Side-chain swaps in a minibinder against a LuxR-related regulator

The target is a LuxR C-terminal-related transcriptional regulator from Actinomycetes.

Target sequence, possibly a single domain of the protein: MRTPDADKPLTELDARILEGIANGESNVQLAGRLHLSRQGIEYRVAALLRKLQAPNRTALIARAYTLGLFGKRAWPPKVRSEFVR

Starting minibinder sequence: HPPYLSGDYRFLVEFRSFLKSAPEVFDPEGLSELDRELRELYEYAKRNRLSAMEVLERLKKILEKYRGHISEEAYNMLRKYILDTMEEVAAAQ

Folding the sequences together gives this model.
């Protein structure tokens, strides 16, 4: 891996957003549950797409599984704590 | 009912949190100075009871000032956040 890893660790909020998306939550539902603005969720989802190099929301979750960010066989999905700063 | 309605400038607090979430998209000194200007804007806005729109216009100008210190992708995302927030504030009036 040649890229700088300065943005590799997920924040707690990144993890909660990934979990919500994987569990079928909309941005409006995420904003309400996480007590954030809709715009703030949109910004953070866009940032996650770029961080994980995913072109869209479906690919984002596929990438998260490929990278091993979720626990195996866990439902609902949970981000493994070793990836959370 | 979103928790970041205007009136106490929570969008500015939220904006500052983006800087801390991904500091790598800024140069370090640019990030420090940007955050300082945002803190000063918040204090000035509270003291002078600026409208949400007045603060958002000033936030947009501050973002432009630091454009050279921000990756192009991050700049576009931050600008979109500001513009979308302006639309929401305008629609709430």
């Amino acid at each position: 891996m040649r890229t700088p890893d300065a943005d590799k660790p997920l924040t707690e909020l990144d993890a909660r957003i990934l979990e919500g998306i994987a569990n079928g939550e909309s941005n409006v539902q995420l904003a309400g549950r996480l007590h954030l603005s809709r715009q703030g969720i949109e910004y953070r989802v866009a940032a996650l797409l770029r961080k994980l190099q995913a072109p869209n929301r479906t690919a984002l979750i596929a990438r998260a599984y490929t990278l091993g960010l979720f626990g195996k066989r866990a439902w609902p999905p949970k981000v493994r704590s070793e990836f959370v700063r | 009912h979103p928790p970041y309605l205007s009136g106490d400038y929570r969008f500015l607090v939220e904006f500052r949190s983006f800087l801390k979430s991904a500091p790598e998209v800024f140069d370090p000194e640019g990030l420090s100075e940007l955050d300082r200007e945002l803190r000063e804007l918040y204090e000035y806005a509270k003291r002078n009871r600026l409208s949400a729109m007045e603060v958002l216009e000033r936030l947009k100008k501050i973002l432009e000032k630091y454009r050279g210190h921000i990756s192009e992708e991050a700049y576009n995302m931050l600008r979109k956040y500001i513009l979308d927030t302006m639309e929401e504030v305008a629609a709430a009036q």

All structures and binding effects described here come from computation, and none has been measured.

1. The binder is altered by swapping aspartate 84 to alanine, and its predicted grip on the target is thereby greatly loosened. Asp84, in helix 4, sits close to the target's Glu42. Both are negative, so removing one looks like an easy gain, yet the alanine variant cannot be placed on the target with confidence. The contacts don't explain this loss. The starting design remains the running best.

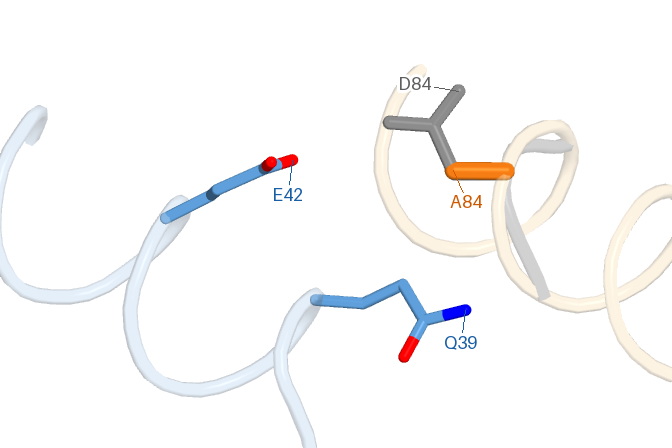
Aspartate 84 to alanine, laid onto the earlier design's pose, with the old side chain gray, the new one orange and the target's Gln39 and Glu42 blue. These views use one predicted model apiece and draw its polar contacts as dashes; some don't hold up in repeat predictions, and the text doesn't count them.

2. Swapping proline 3 to tyrosine is predicted to stabilize the complex with the target. Pro3, in the binder's N-terminal loop, makes no lasting contact, whereas Tyr3 rests against the target's Leu36 and Ser37. Elsewhere, the binder's Glu73 loses its salt bridge to the target's Arg50. The gain need not come from the new ring, since removing proline also frees the backbone and may let the loop settle more comfortably. This variant becomes the running best.

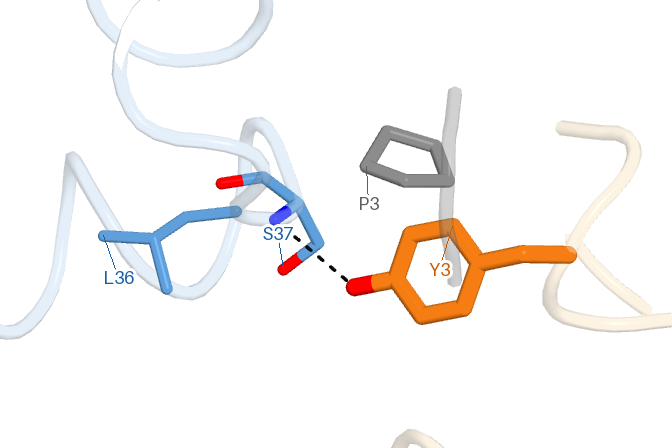
Proline 3 to tyrosine, with the old binder laid onto the new pose beside the target's Leu36 and Ser37.

3. Glutamate 88 to lysine: a much worse binder, by prediction. In the running best, Glu88 of helix 4 forms a salt bridge with the target's Arg38, and both hydrogen-bonds to and lies against the neighboring Gln39. With lysine, no reliable bound arrangement emerges. The likely reason is that reversing the charge turns an attraction to Arg38 into a repulsion and removes a hydrogen-bond acceptor. Glu88 stays.

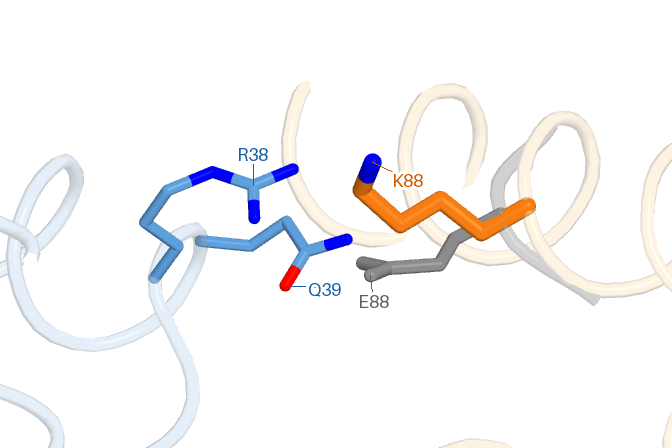
Glutamate 88 to lysine, overlaid on the earlier pose with the target's Arg38 and Gln39.

4. The glutamate 73 to glutamine variant is expected to bind the target far less tightly than the running best. Glu73, in helix 4, still leans on the target's Arg50, although their salt bridge is gone. Glutamine has nearly the same shape but no charge, and it leaves the binder's placement uncertain. This suggests that a negative charge near Arg50 matters even without a close ion pair. The swap is dropped.

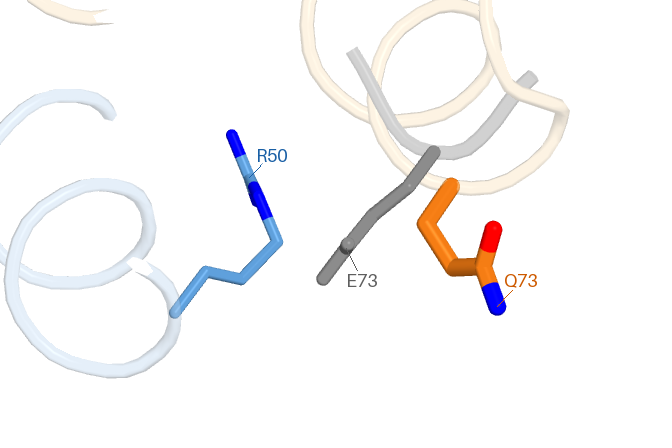
Glutamate 73 to glutamine, shown with the target's Arg50.

5. If glutamate 24 is swapped to lysine, binding is predicted to be much poorer. Glu24 sits in a binder loop and only grazes the target's Arg50 and Lys51, but the variant has no convincing docked structure. Charges act beyond touching distance, so a lysine facing this positive patch is plausibly repelled where glutamate is attracted. Glu24 is kept.

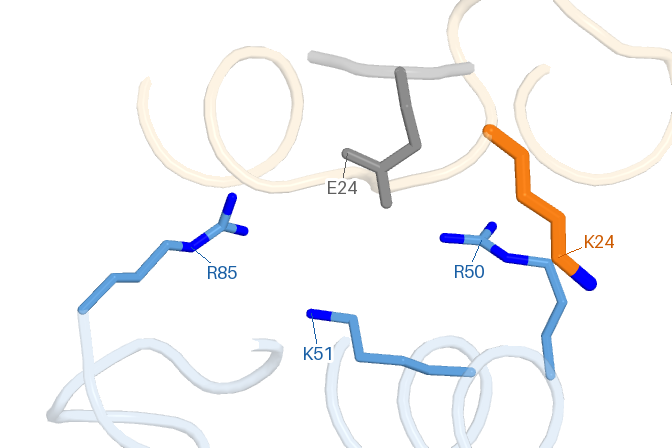
Glutamate 24 to lysine, placed on the earlier pose near the target's Arg50, Lys51 and Arg85.

6. The binder is altered by swapping methionine 77 to lysine, which sharply weakens its modelled hold on the target. Met77 reaches from helix 4 onto a largely nonpolar surface formed by the target's Tyr43, Ala46 and Ala47. The lysine variant finds no well-defined position on the target. Lysine is similarly long and flexible, but its charged tip is probably costly to shield from water here, particularly with the target's Arg50 nearby. Met77 stays.

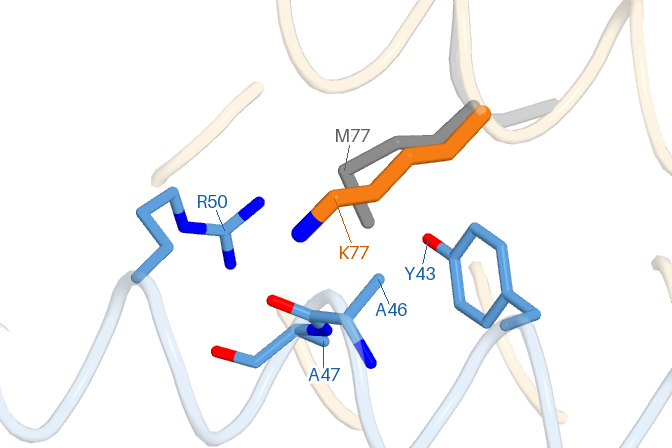
Methionine 77 to lysine, overlaid on the earlier pose with the target's Tyr43, Ala46, Ala47 and Arg50.

7. Swapping tyrosine 3 to histidine leaves the computed stability of the complex about unchanged. His3 gives up the loop's packing against the target's Leu36 and Ser37 and forms nothing lasting in its place. That packing therefore seems to contribute little, which fits the idea that the earlier gain comes from losing proline. With no advantage to histidine, the running best keeps Tyr3.

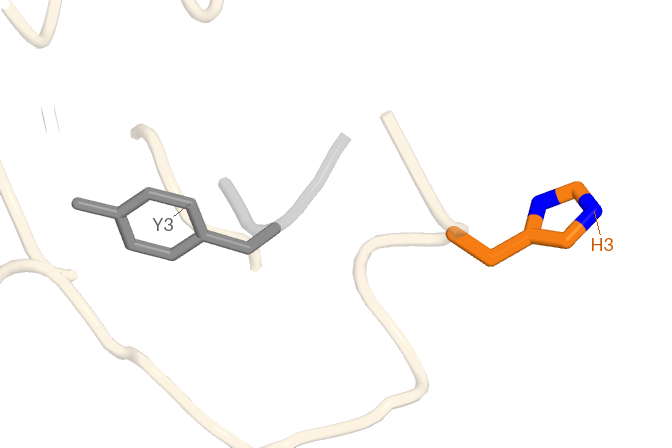
Tyrosine 3 to histidine, with the old binder laid onto the new pose and no target residue near enough to draw.

8. Threonine 85 to glutamine: a far weaker binder in the predictions. Thr85, in helix 4, only brushes the target's Gln39, and with glutamine there is no trustworthy model of the complex. So slight a contact does not explain the size of the loss. One possibility is that the longer side chain crowds Gln39, which the binder's Tyr81 and Glu88 also engage. Thr85 is retained.

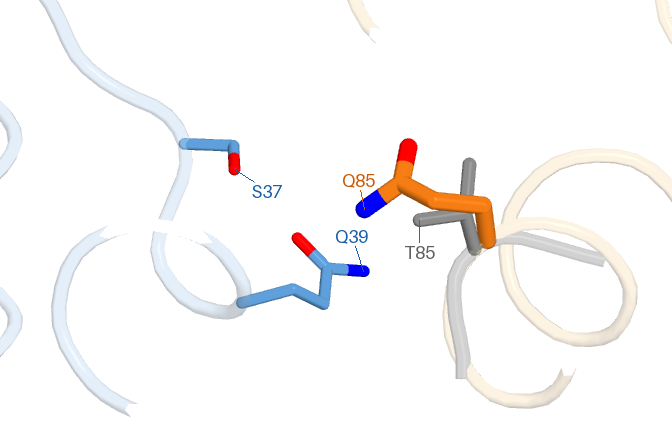
Threonine 85 to glutamine, set on the earlier pose beside the target's Ser37 and Gln39.

9. The phenylalanine 18 to tyrosine variant should, by prediction, bind much less tightly than the running best. Phe18, in helix 1, nestles against the target's Gly40, Tyr43 and Arg44, where glycine's lack of a side chain lets a ring come close to the helix. Tyrosine adds only a hydroxyl, yet the binding position becomes unclear. The site probably lacks either the room or a hydrogen-bond partner for that group. Phe18 stays.

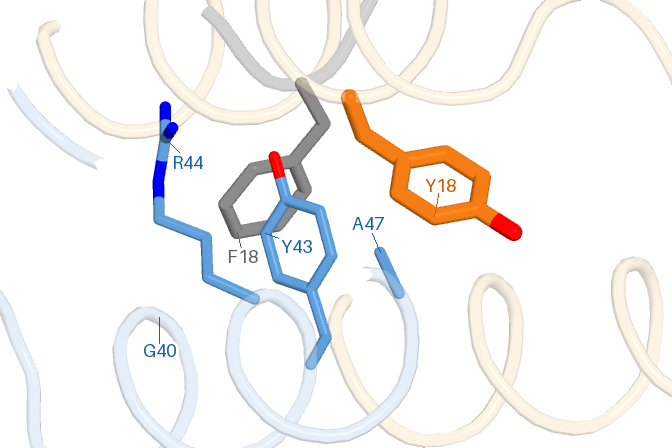
Phenylalanine 18 to tyrosine, among the target's Gly40, Tyr43, Arg44 and Ala47.

10. If tyrosine 3 is swapped to alanine, binding is expected to be comparable. The small methyl group makes no persistent contact, so the loop again lets go of the target's Leu36 and Ser37. Since alanine and histidine both match tyrosine, a ring appears unnecessary here, and relief from proline remains the simplest reading. Tyr3 is still carried forward.

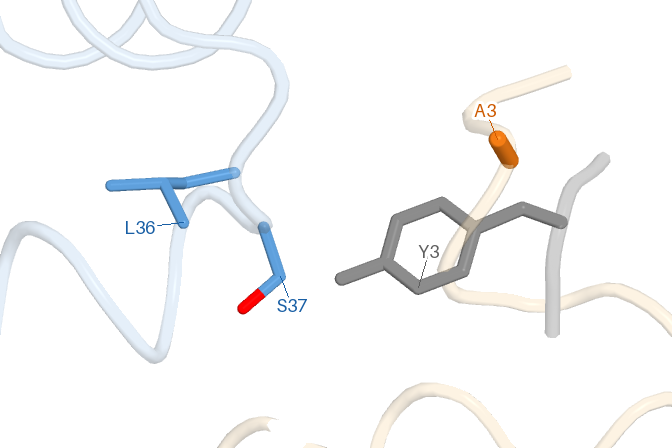
Tyrosine 3 to alanine, shown with the target's Leu36 and Ser37.

11. The binder is altered by swapping alanine 22 to tyrosine, and its predicted grip is thereby greatly tightened. Ala22, in the loop after helix 1, scarcely reaches the target's Arg50. Tyr22 lies against the target's Asp14, Tyr43, Arg44 and Ala47, and hydrogen-bonds to Asp14 and Arg44. The binder's Ser21 also regains a hydrogen bond to Arg44 seen in the starting design, while its Glu73 and Met77 lose their packing with the target's Arg50 and Ala47, respectively. Tyrosine likely suits this spot because its ring covers surface that alanine cannot reach, and its hydroxyl can both donate and accept hydrogen bonds. This variant, carrying Tyr3 and Tyr22, becomes the running best.

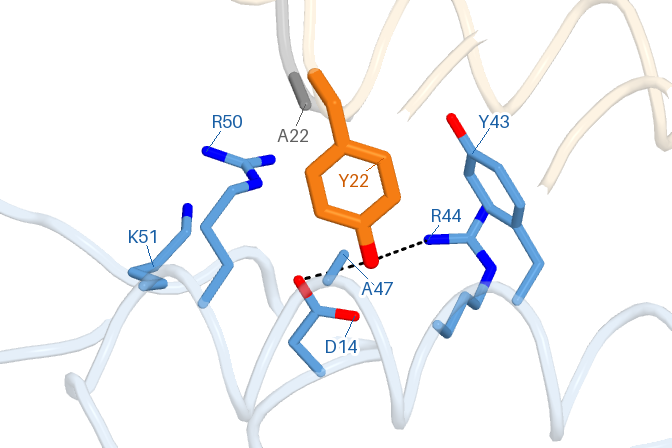
Alanine 22 to tyrosine, with the target's Asp14, Tyr43, Arg44, Ala47, Arg50 and Lys51.

12. Swapping tyrosine 81 to leucine strongly destabilizes the modelled complex. Tyr81, in helix 4, lies over the target's Gln39 and Gly40, while the leucine variant yields no dependable bound structure. Hydrophobicity alone appears insufficient. A shorter, branched side chain probably cannot cover this stretch of target helix as a flat ring does. Tyr81 is kept.

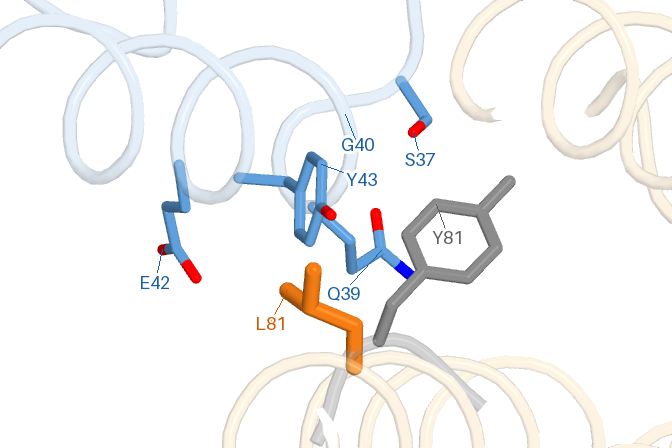
Tyrosine 81 to leucine, overlaid on the earlier pose with the target's Ser37, Gln39, Gly40, Glu42 and Tyr43.

13. Tyrosine 3 to lysine: a much poorer binder, as computed. Lys3 loses the packing against the target's Leu36 and Ser37, and the binder's Glu88 loses its salt bridge to the target's Arg38. Histidine and alanine shed the same loop contacts harmlessly, although they are tested without Tyr22. The likelier culprit is therefore the added positive charge, which may be unwelcome near this arginine-rich face. How it disturbs Glu88 is unclear. The swap is dropped.

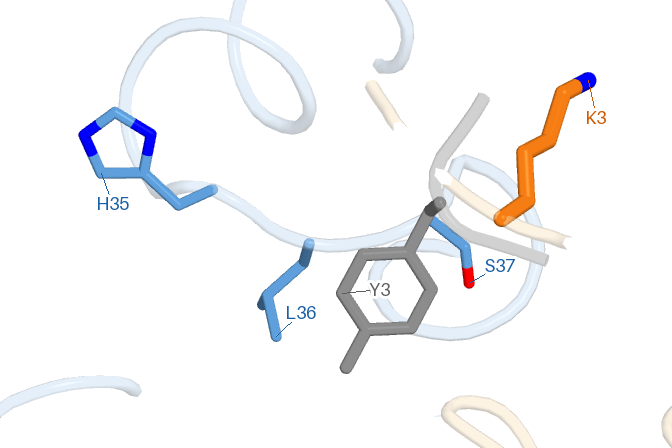
Tyrosine 3 to lysine, beside the target's His35, Leu36 and Ser37.

14. The glutamate 14 to leucine variant is predicted to bind far less tightly than the running best. The binder's Glu14, in helix 1, hydrogen-bonds to both the backbone and the side chain of the target's Ser37. Leucine's side chain can make neither bond, and the variant cannot be docked with any certainty. The carboxylate probably anchors the binder where this target loop runs into a helix. Glu14 stays.

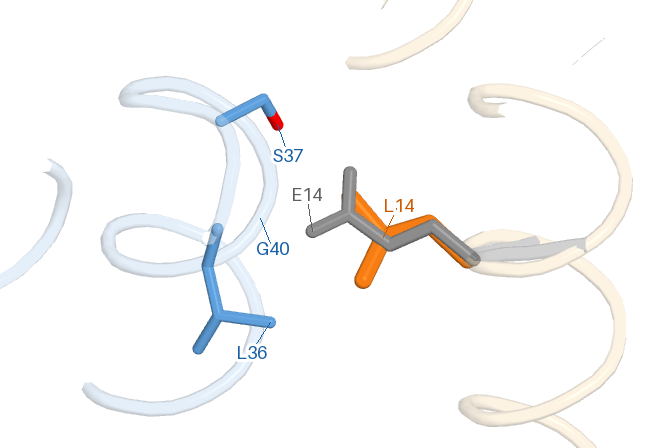
Glutamate 14 to leucine, placed on the earlier pose with the target's Leu36, Ser37 and Gly40.

15. If tyrosine 81 is swapped to asparagine, binding is expected to be far poorer. A small polar amide replaces the ring that covers the target's Gln39 and Gly40, and no clear binding mode remains. With both leucine and asparagine falling short, tyrosine's size and flatness look important, though neither swap separates the role of the ring from that of its hydroxyl. The running best is unchanged.

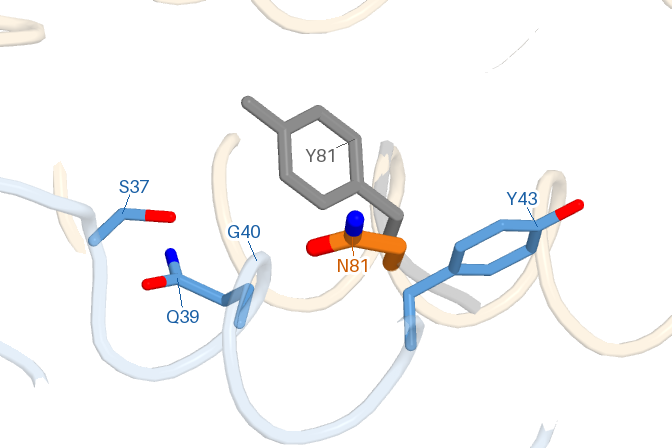
Tyrosine 81 to asparagine, set on the earlier pose with the target's Ser37, Gln39, Gly40 and Tyr43.

16. The binder is altered by swapping glutamate 73 to arginine, and its computed hold on the target becomes much looser. In the running best, Glu73 only skims the target's Arg50. Arginine would bring like charges together there, and the variant has no credible placement. Since neutral glutamine also fares badly, losing the negative charge may be damaging enough without any added repulsion. Glu73 is retained.

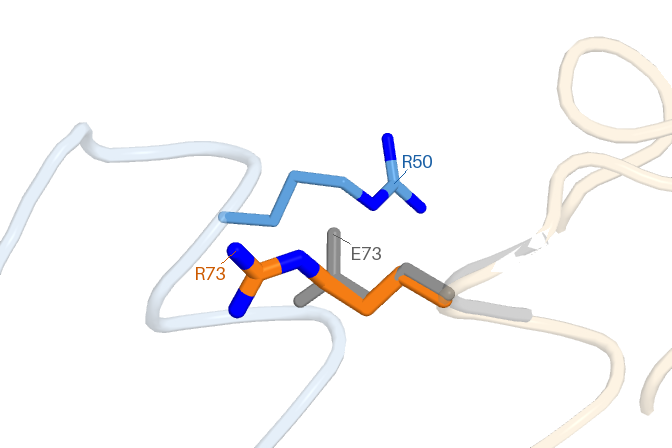
Glutamate 73 to arginine, overlaid on the earlier pose next to the target's Arg50.

17. Swapping glutamate 88 to asparagine is predicted to destabilize the complex severely. Glu88 pairs with the target's Arg38 and hydrogen-bonds to its Gln39, whereas the asparagine variant's position is unresolved. Asparagine can form hydrogen bonds, but it is shorter and uncharged. Together with the lysine result, this suggests that the position needs a negative charge and perhaps glutamate's reach as well. Glu88 stays.

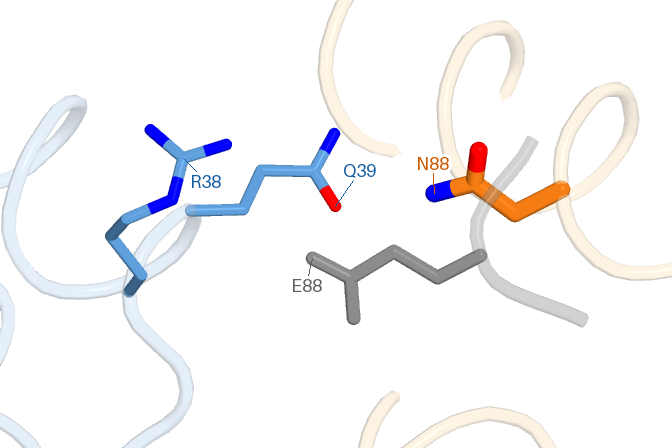
Glutamate 88 to asparagine, shown with the target's Arg38 and Gln39.

The best design overall is variant 11, which combines proline 3 to tyrosine with alanine 22 to tyrosine. It is predicted to bind far better than the starting design, and its interface is modelled with confidence.

Final minibinder sequence: HPYYLSGDYRFLVEFRSFLKSYPEVFDPEGLSELDRELRELYEYAKRNRLSAMEVLERLKKILEKYRGHISEEAYNMLRKYILDTMEEVAAAQ

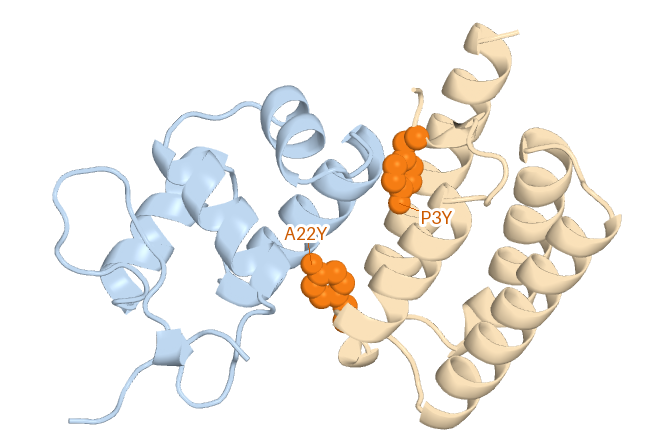
The whole final complex, with the target pale blue, the binder pale orange and the changed side chains, Tyr3 and Tyr22, as orange spheres.

Against this target, the predictions favor close aromatic and nonpolar packing along the helix that carries its Gly40, Tyr43 and Ala47. The binder supplies that through Phe18, Met77, Leu78 and Tyr81. Tyrosine at binder position 22 gives the largest predicted gain, extending the packing while hydrogen-bonding to the target's Asp14 and Arg44.

Around that center, the predictions favor acidic binder residues: Glu14 for the target's Ser37, Glu88 for its Arg38 and Gln39, and Glu24 and Glu73 near its Arg50. The binder's Thr85, which hydrogen-bonds to the target's Gln39 in the final model, is worth keeping, as is Asp84 despite the like charge nearby. The binder's Ser17 and Ser21 hydrogen-bond to the target's Arg44, and its Lys80 pairs with the target's Glu42, but these positions, like Leu78, are not tested by any swap.

The changes to avoid in the binder, going by the predictions, are positive charge at positions 3, 24, 73, 77 and 88, and loss of the acids at 14, 73, 84 and 88. A hydroxyl on the ring at 18, a smaller side chain at 81 and glutamine at 85 are also disfavored. Position 3 is more forgiving, with tyrosine, histidine and alanine predicted to serve about equally, and proline less well.